# Side-chain changes in a minibinder for a Demequina transcriptional regulator

Target, a winged helix-turn-helix transcriptional regulator from Demequina (possibly one domain of it): MADNGPDPTLVVSVFARECTSRALFEDVTGKWASLVLLALDEGPRRFGELRRRVEGVSEKMLSQALKTLEGGGMVARTAHPQSPPRVDYELTELGAQVAARLRGLALLLEDTAAARLSD

Starting binder, 91 residues: SDPTDEFYHRLIVLMYADYFKAIWRYAERKGATDEQLDEIAERFRDYMVDSLVEAGVSEEILEWGLEVYNNALRALRRAHRARKAASSSSS

Backbone model:
Amino acid sequence: MADNGPDPTLVVSVFARECTSRALFEDVTGKWASLVLLALDEGPRRFGELRRRVEGVSEKMLSQALKTLEGGGMVARTAHPQSPPRVDYELTELGAQVAARLRGLALLLEDTAAARLSD
Amino acid sequence: SDPTDEFYHRLIVLMYADYFKAIWRYAERKGATDEQLDEIAERFRDYMVDSLVEAGVSEEILEWGLEVYNNALRALRRAHRARKAASSSSS
């Protein structure tokens, strides 16, 4: 049944920060978060492997990006009881879907850049 | 000009366009008026511009981002008008 009455709060509600879709979007658009998602799309990785794969990221920025993605439900962190502890990261189902979309957009940008360079 | 930064900056422009389309379509499903859709579009444009400026994008990328946004808006308006015309003969 369609709601035909105008909801006067609709405009405000679609921009609400506490809305899960906006929070998720803002988490993903971070530079390091987006690059980490692309790196984990290739498979699970340890922290050091991610640091090497995501060129230019500092330990602090990588740790921050991983916390953000874990909190957003896009990355799963597994800590193994060892000395010293070993931590592995991998995409969740949601994270894999987001990473696939990012991959598609990245490929589009590469195709567009190639078209501009060719006469 | 770091090629990684430029790639990332263009990537987030495309992500903003995707998000705009999602917000617009959601508002349509909730029965938004044309006036509400126009206000959503204007507020989203401001949100995108503010976010891109905060991300440090160049003037060139900001201008391209506005072109991407305007193209998305035109397509969304076209689709909205078509849906309204189709639905006026049913319900």

The site was mostly helical. The binder's first helix lay across target Phe25, Thr29, Leu102, Leu105 and Leu109, with salt bridges to target Lys31 and Arg101. Its second helix met target Val11, Val14, Phe15, Arg22 and Glu26.

All structures and binding outcomes here were predicted in silico, and none was measured. Each step changed binder residues in the working design, the best one up to that point.

## 1. Asp5Asn and Ala32Ile

In the Asp5Asn/Ala32Ile variant, predicted recognition of the target was far poorer, and the starting design stayed. No reliable pose emerged. Binder Asp5 had formed a salt bridge with target Lys31, which neutral asparagine cannot do. Isoleucine also added bulk to a binder loop that had only grazed target Leu10. Either could have been responsible.

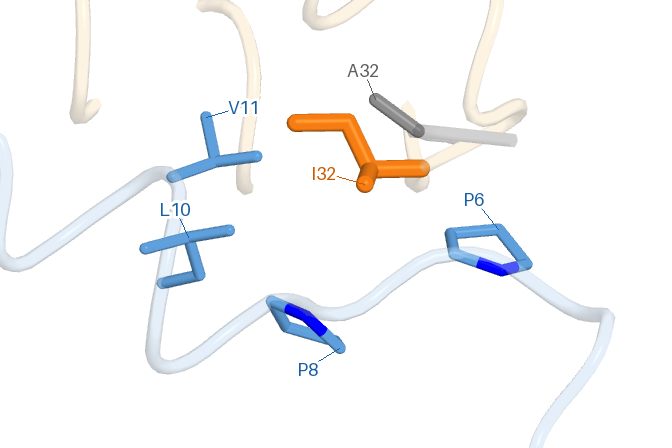
Ala32Ile near target Pro6, Pro8, Leu10 and Val11, with the old side chain gray, the new one orange and target residues blue. Here and below, any dashes link polar atoms that lie close in one sampled model; the text counts only contacts that most of the models share.

## 2. Thr4Ile, Ile12Leu and Glu54Lys

This variant was a better predicted binder and became the working design. Binder Thr4 had only brushed target Lys31 and Leu35, whereas the more hydrophobic Ile4 packed against Leu35, a plausible source of the gain. Binder Leu12 kept the contact with target Thr29, and position 54 made no lasting contact in either form. Elsewhere, binder Thr33 reached target Pro6, while contacts with target Val28 and Leu102 were lost. No change was tested alone.

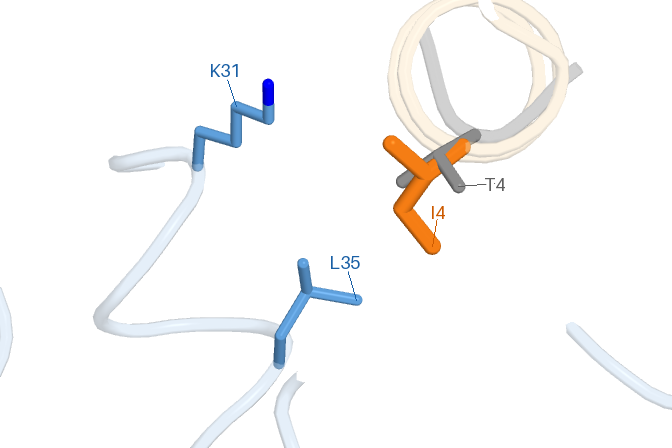
Thr4Ile beside target Lys31 and Leu35.

## 3. Leu12Val and Asp18Phe

Following Leu12Val and Asp18Phe, the binder was expected to bind far less tightly, and both were discarded. The complex could not be modelled with confidence. Valine shortened the binder side chain resting on target Thr29, and phenylalanine removed the charge paired with target Arg101.

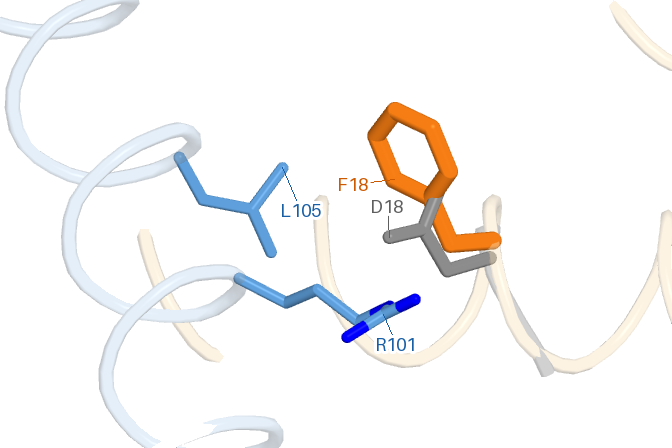
Asp18Phe beside target Arg101 and Leu105.

## 4. Met15Trp, Ile23Leu and Gln36Ile

These changes produced much looser predicted binding and were dropped. Binder Trp15 kept methionine's contacts and added target Val28, Val98 and Leu105, while binder Leu23 added target Glu18. Binder Ile36, however, could not make glutamine's hydrogen bond to the target Asp7 backbone. Binder Ile4, Thr33 and Glu39 also lost contacts, suggesting that the larger ring or the missing bond had shifted the fit.

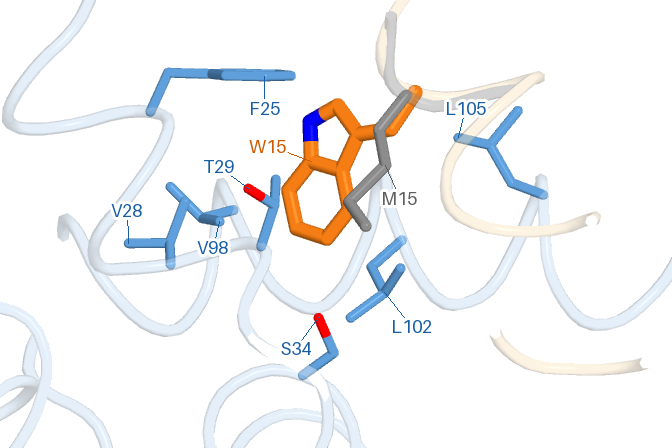
Met15Trp among target Phe25, Val28, Thr29, Val98, Leu102 and Leu105.

## 5. Met15Leu and Asp18Glu

The variant's predicted affinity was lower than the working design's, so it was set aside. Binder Leu15 retained methionine's contacts and added target Leu105. Binder Glu18 lay against that same leucine and no longer paired with target Arg101. Since the charge was unchanged, the salt bridge may have depended on aspartate's shorter reach.

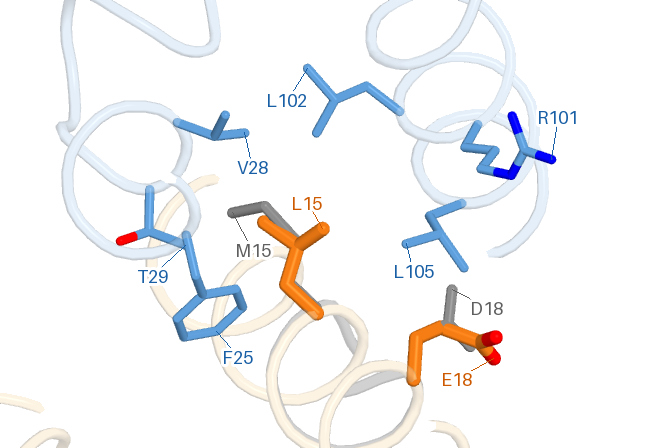
Met15Leu and Asp18Glu near target Phe25, Thr29, Arg101, Leu102 and Leu105.

## 6. Leu12Val and Tyr47His

Predicted recognition was much poorer in this variant, and it was not kept. Binder Val12 scarcely reached target Thr29. Binder His47 still touched target Arg22 and added Phe15, but lost tyrosine's hydrogen bond to target Glu26. Both replacements were probably too short, though their effects could not be separated.

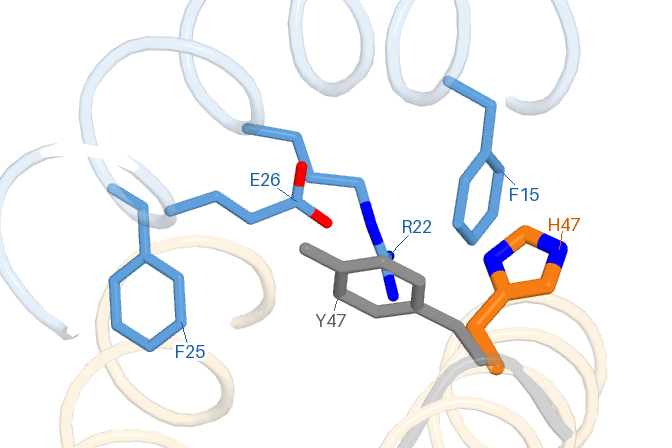
Tyr47His near target Phe15, Arg22, Phe25 and Glu26.

## 7. Phe7Tyr and Tyr19Phe

The variant was a far worse predicted binder and went no further. Binder Phe7 had nestled among target Leu35, Leu38, Ala106 and Leu109, but Tyr7 kept only Leu109. A hydroxyl is costly to bury without a partner, which may explain the retreat. Binder Phe19 preserved the contacts with target Arg22 and Phe25 and added Ser21.

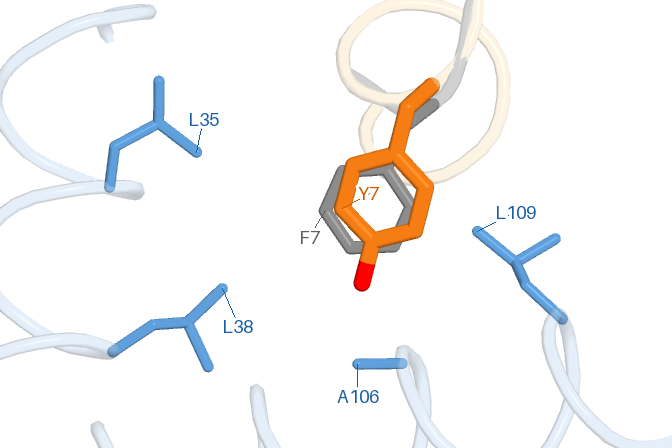
Phe7Tyr beside target Leu35, Leu38, Ala106 and Leu109.

## 8. Gln36Gly and Phe44Gln

After these changes, the binder was expected to hold the target far less tightly, and neither was retained. No dependable pose was found. Glycine removed the side chain that had bonded to the target Asp7 backbone and touched target Leu10 and Val11. Binder Phe44 had only skimmed target Phe15, so any cost there may have involved the binder's own packing.

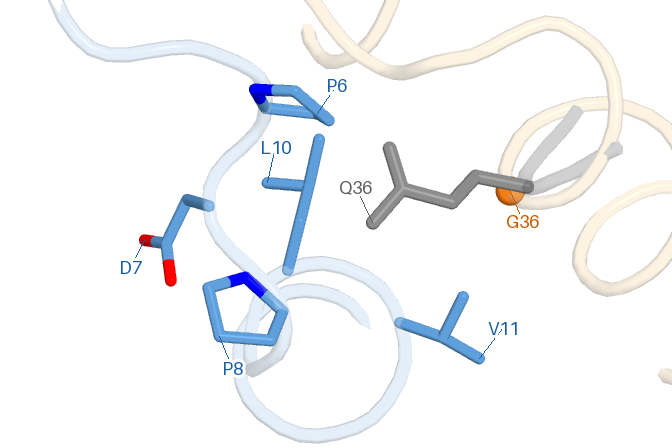
Gln36Gly, overlaid on the earlier pose, near target Asp7, Leu10 and Val11.

## 9. Asp5Phe and Arg43Trp

This pair gave much looser predicted binding and was rejected. Its placement on the target was uncertain. As in step 1, the binder lost the charge facing target Lys31. Rigid tryptophan also replaced a flexible arginine that had lain along target Val11 and Phe15.

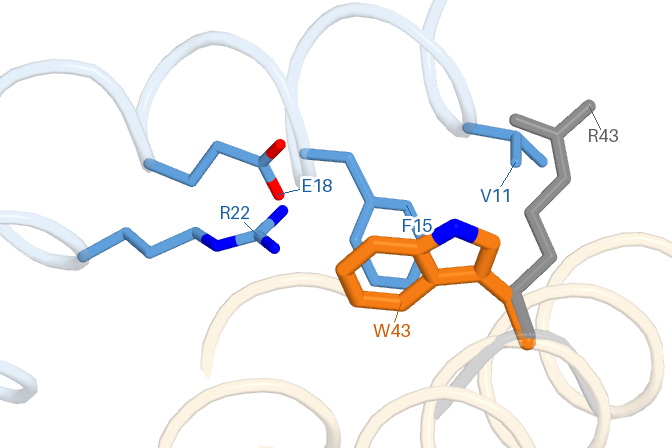
Arg43Trp, overlaid on the earlier pose, near target Val11, Phe15, Glu18 and Arg22.

## 10. Asp2Ser and Ala27Gln

Affinity appeared higher in the prediction, and this variant became the working design. Binder Ala27 had hardly reached target Leu10 and Val14, whereas the longer Gln27 rested on both. That may have outweighed the packing lost at binder Tyr26, Gln36 and Ile40. Position 2 had no persistent target contact before or after, though a contribution could not be excluded.

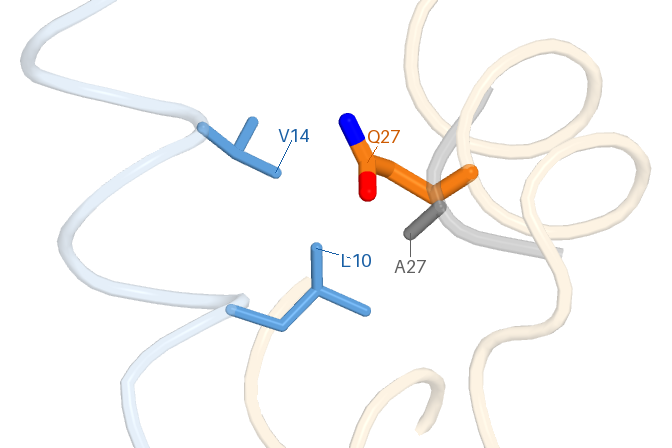
Ala27Gln beside target Leu10 and Val14.

## 11. Leu14Ala and Tyr16Pro

Predicted recognition was far poorer, and the working design stood. The variant had no convincing pose. Alanine cut back the binder side chain covering target Leu105 and Leu109. Proline removed a ring from against target Phe25 and, lacking a backbone NH, probably disturbed the binder's first helix.

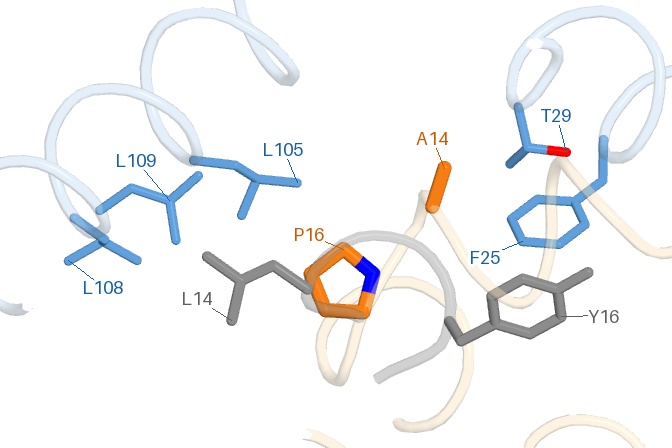
Leu14Ala and Tyr16Pro, overlaid on the earlier pose, near target Phe25, Leu105 and Leu109.

## 12. Tyr26Met and Ser51Gly

This variant was predicted to be a better binder and took over as the working design. Neither position touched the target consistently, before or after. Binder Tyr47 gained packing against target Phe25, perhaps through a small rearrangement, but the contacts offered no direct explanation.

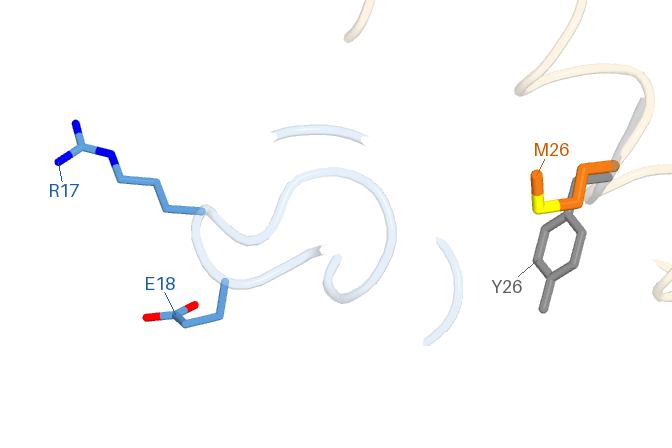
Tyr26Met near target Arg17 and Glu18.

## 13. Arg10Lys and Phe44Tyr

With these changes, the binder was expected to bind less tightly, and they were left behind. Binder Lys10 still touched target Leu109, and binder Tyr44 still touched target Phe15. Binder Tyr47 moved its packing from target Arg22 to Phe15, but the cause of the decline remained unclear.

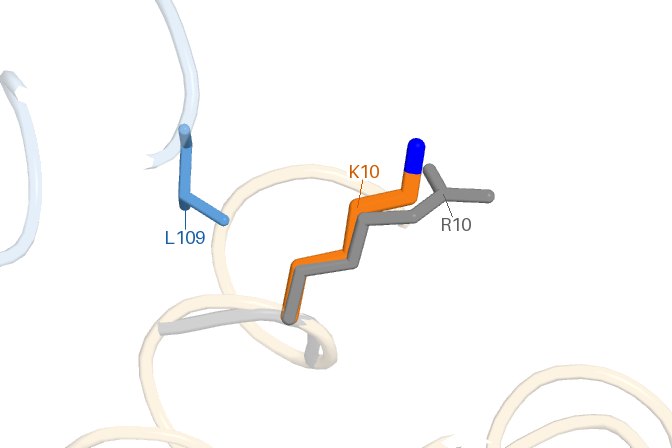
Arg10Lys beside target Leu109.

## 14. Arg10Leu and Leu11Ile

The two changes produced far looser predicted binding and were discarded. No pose could be trusted. Binder Arg10 and Leu11 had rested on target Leu109 and Leu105, respectively. Both replacements were hydrophobic, so shape may have mattered: leucine is shorter than arginine, and isoleucine branches closer to the backbone than leucine.

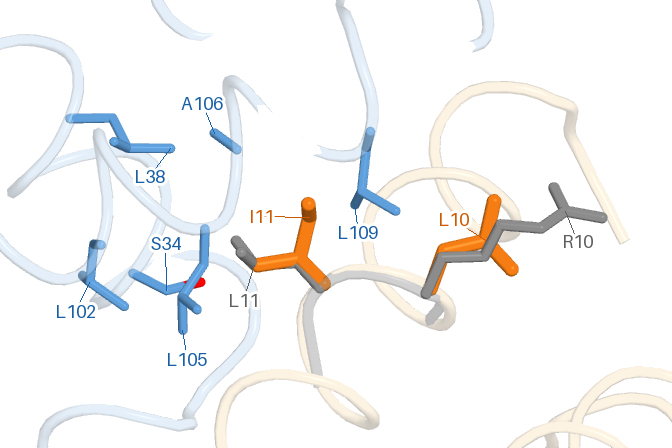
Arg10Leu and Leu11Ile, overlaid on the earlier pose, near target Leu102, Leu105 and Leu109.

## 15. Met15Glu and Ile40Leu

Modelled affinity was much lower, and the variant was dropped. It yielded no reliable complex. Glutamate put a charge where binder Met15 had met target Thr29 and Leu102, probably a poor place to bury one. Leucine also reshaped the binder side chain that had faced target Val11 and Phe15.

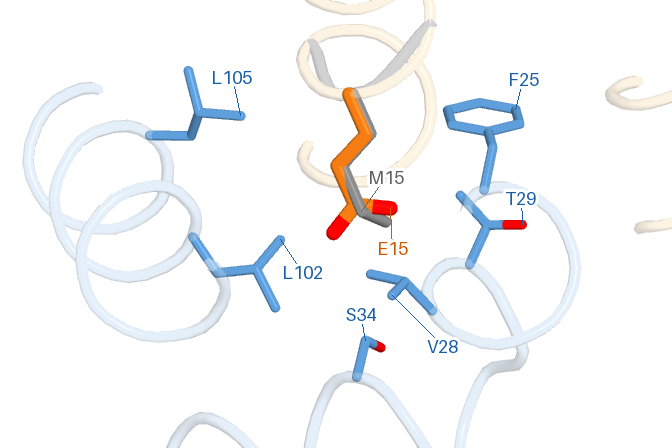
Met15Glu, overlaid on the earlier pose, among target Phe25, Val28, Thr29 and Leu102.

## 16. Phe7Val, Tyr8Trp and Asp18Leu

In this variant, computed recognition was far poorer, and nothing was carried forward. Binder Val7 only grazed target Leu109, giving up phenylalanine's hydrophobic cluster. Binder Trp8 kept the hydrogen bond to the target Thr29 backbone but lost the one to Lys31. Binder Leu18 still touched target Leu105 but could not pair with Arg101. Each loss may have contributed.

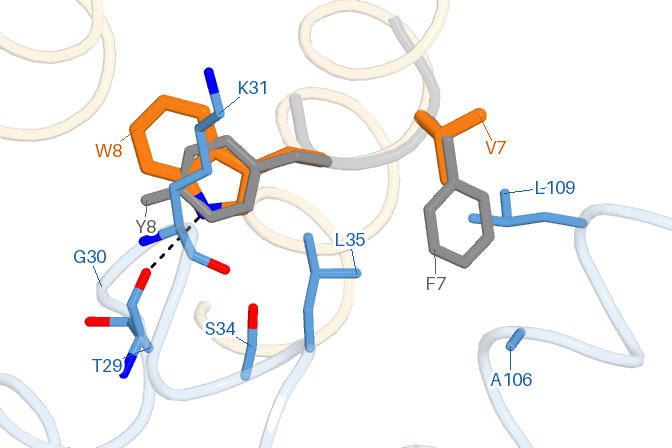
Phe7Val and Tyr8Trp near target Thr29, Gly30, Lys31, Leu35 and Leu109.

## 17. Phe7Tyr and Tyr19Arg

The variant was a much worse predicted binder and was not adopted. Its pose was unresolved. Binder Tyr7 again brought a hydroxyl to a hydrophobic patch. Binder Tyr19 had packed against target Ser21 and Phe25 and bonded to the Arg22 backbone, and arginine there may have been repelled by that positive residue.

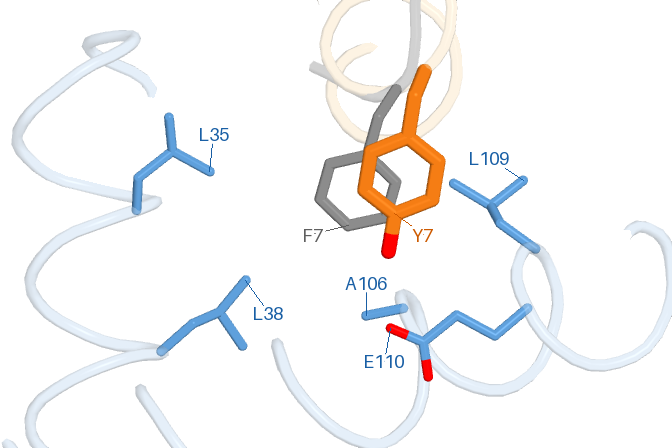
Phe7Tyr, overlaid on the earlier pose, near target Leu35, Leu38, Ala106 and Leu109.

## 18. Leu12Ile, Tyr16Pro and Tyr19Ile

Following these changes, binding was expected to be far weaker, and the working design stayed. No credible pose resulted. Binder Ile12, facing target Thr29, had been tolerated in the starting design. The likelier causes were proline within the helix and the removal of two binder rings from against target Phe25.

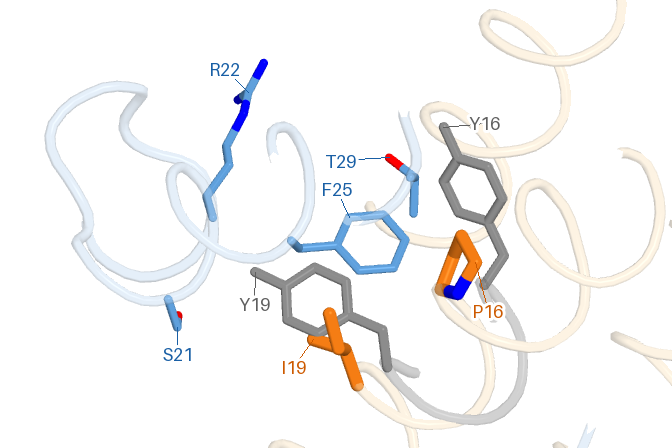
Tyr16Pro and Tyr19Ile, overlaid on the earlier pose, near target Ser21, Arg22, Phe25 and Thr29.

## The final design and what the target favored

The best design came from step 12 and carried Asp2Ser, Thr4Ile, Ile12Leu, Tyr26Met, Ala27Gln, Ser51Gly and Glu54Lys. It was predicted to bind far better than the start, with a confidently modelled interface.

Final sequence: SSPIDEFYHRLLVLMYADYFKAIWRMQERKGATDEQLDEIAERFRDYMVDGLVKAGVSEEILEWGLEVYNNALRALRRAHRARKAASSSSS

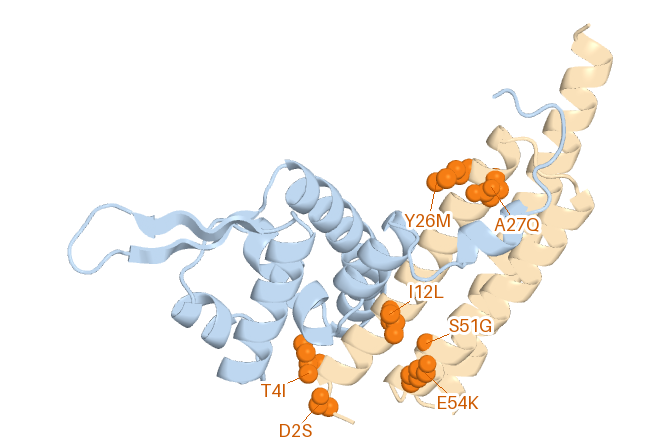
The final complex, with the target pale blue, the binder pale orange and side chains that differ from the start as orange spheres.

Because changes came in groups, every preference was an inference. The predictions favored a hydrophobic face on the binder's first helix: Phe7 among target Leu35, Leu38, Ala106 and Leu109, Leu11 and Leu14 on target Leu105, and Leu12 and Met15 on target Thr29. Binder Tyr16 and Tyr19 supplied rings for target Phe25, while Ile40, Arg43 and Phe44 covered target Phe15. At the edges, longer side chains accompanied gains, with binder Ile4 on target Leu35 and Gln27 on target Leu10 and Val14.

The favored polar contacts joined binder Asp5 and Asp18 to target Lys31 and Arg101, binder Tyr47 to target Glu26, and binder Tyr8 and Gln36 to the target backbone.

The predictions argued against replacing either aspartate, putting tyrosine or valine at binder position 7, shortening position 12 to valine, placing charge or extra bulk at position 15, or introducing proline into the first helix. Even conservative swaps often appeared in poorer variants, suggesting that this site favored the right length and shape as well as the right chemistry.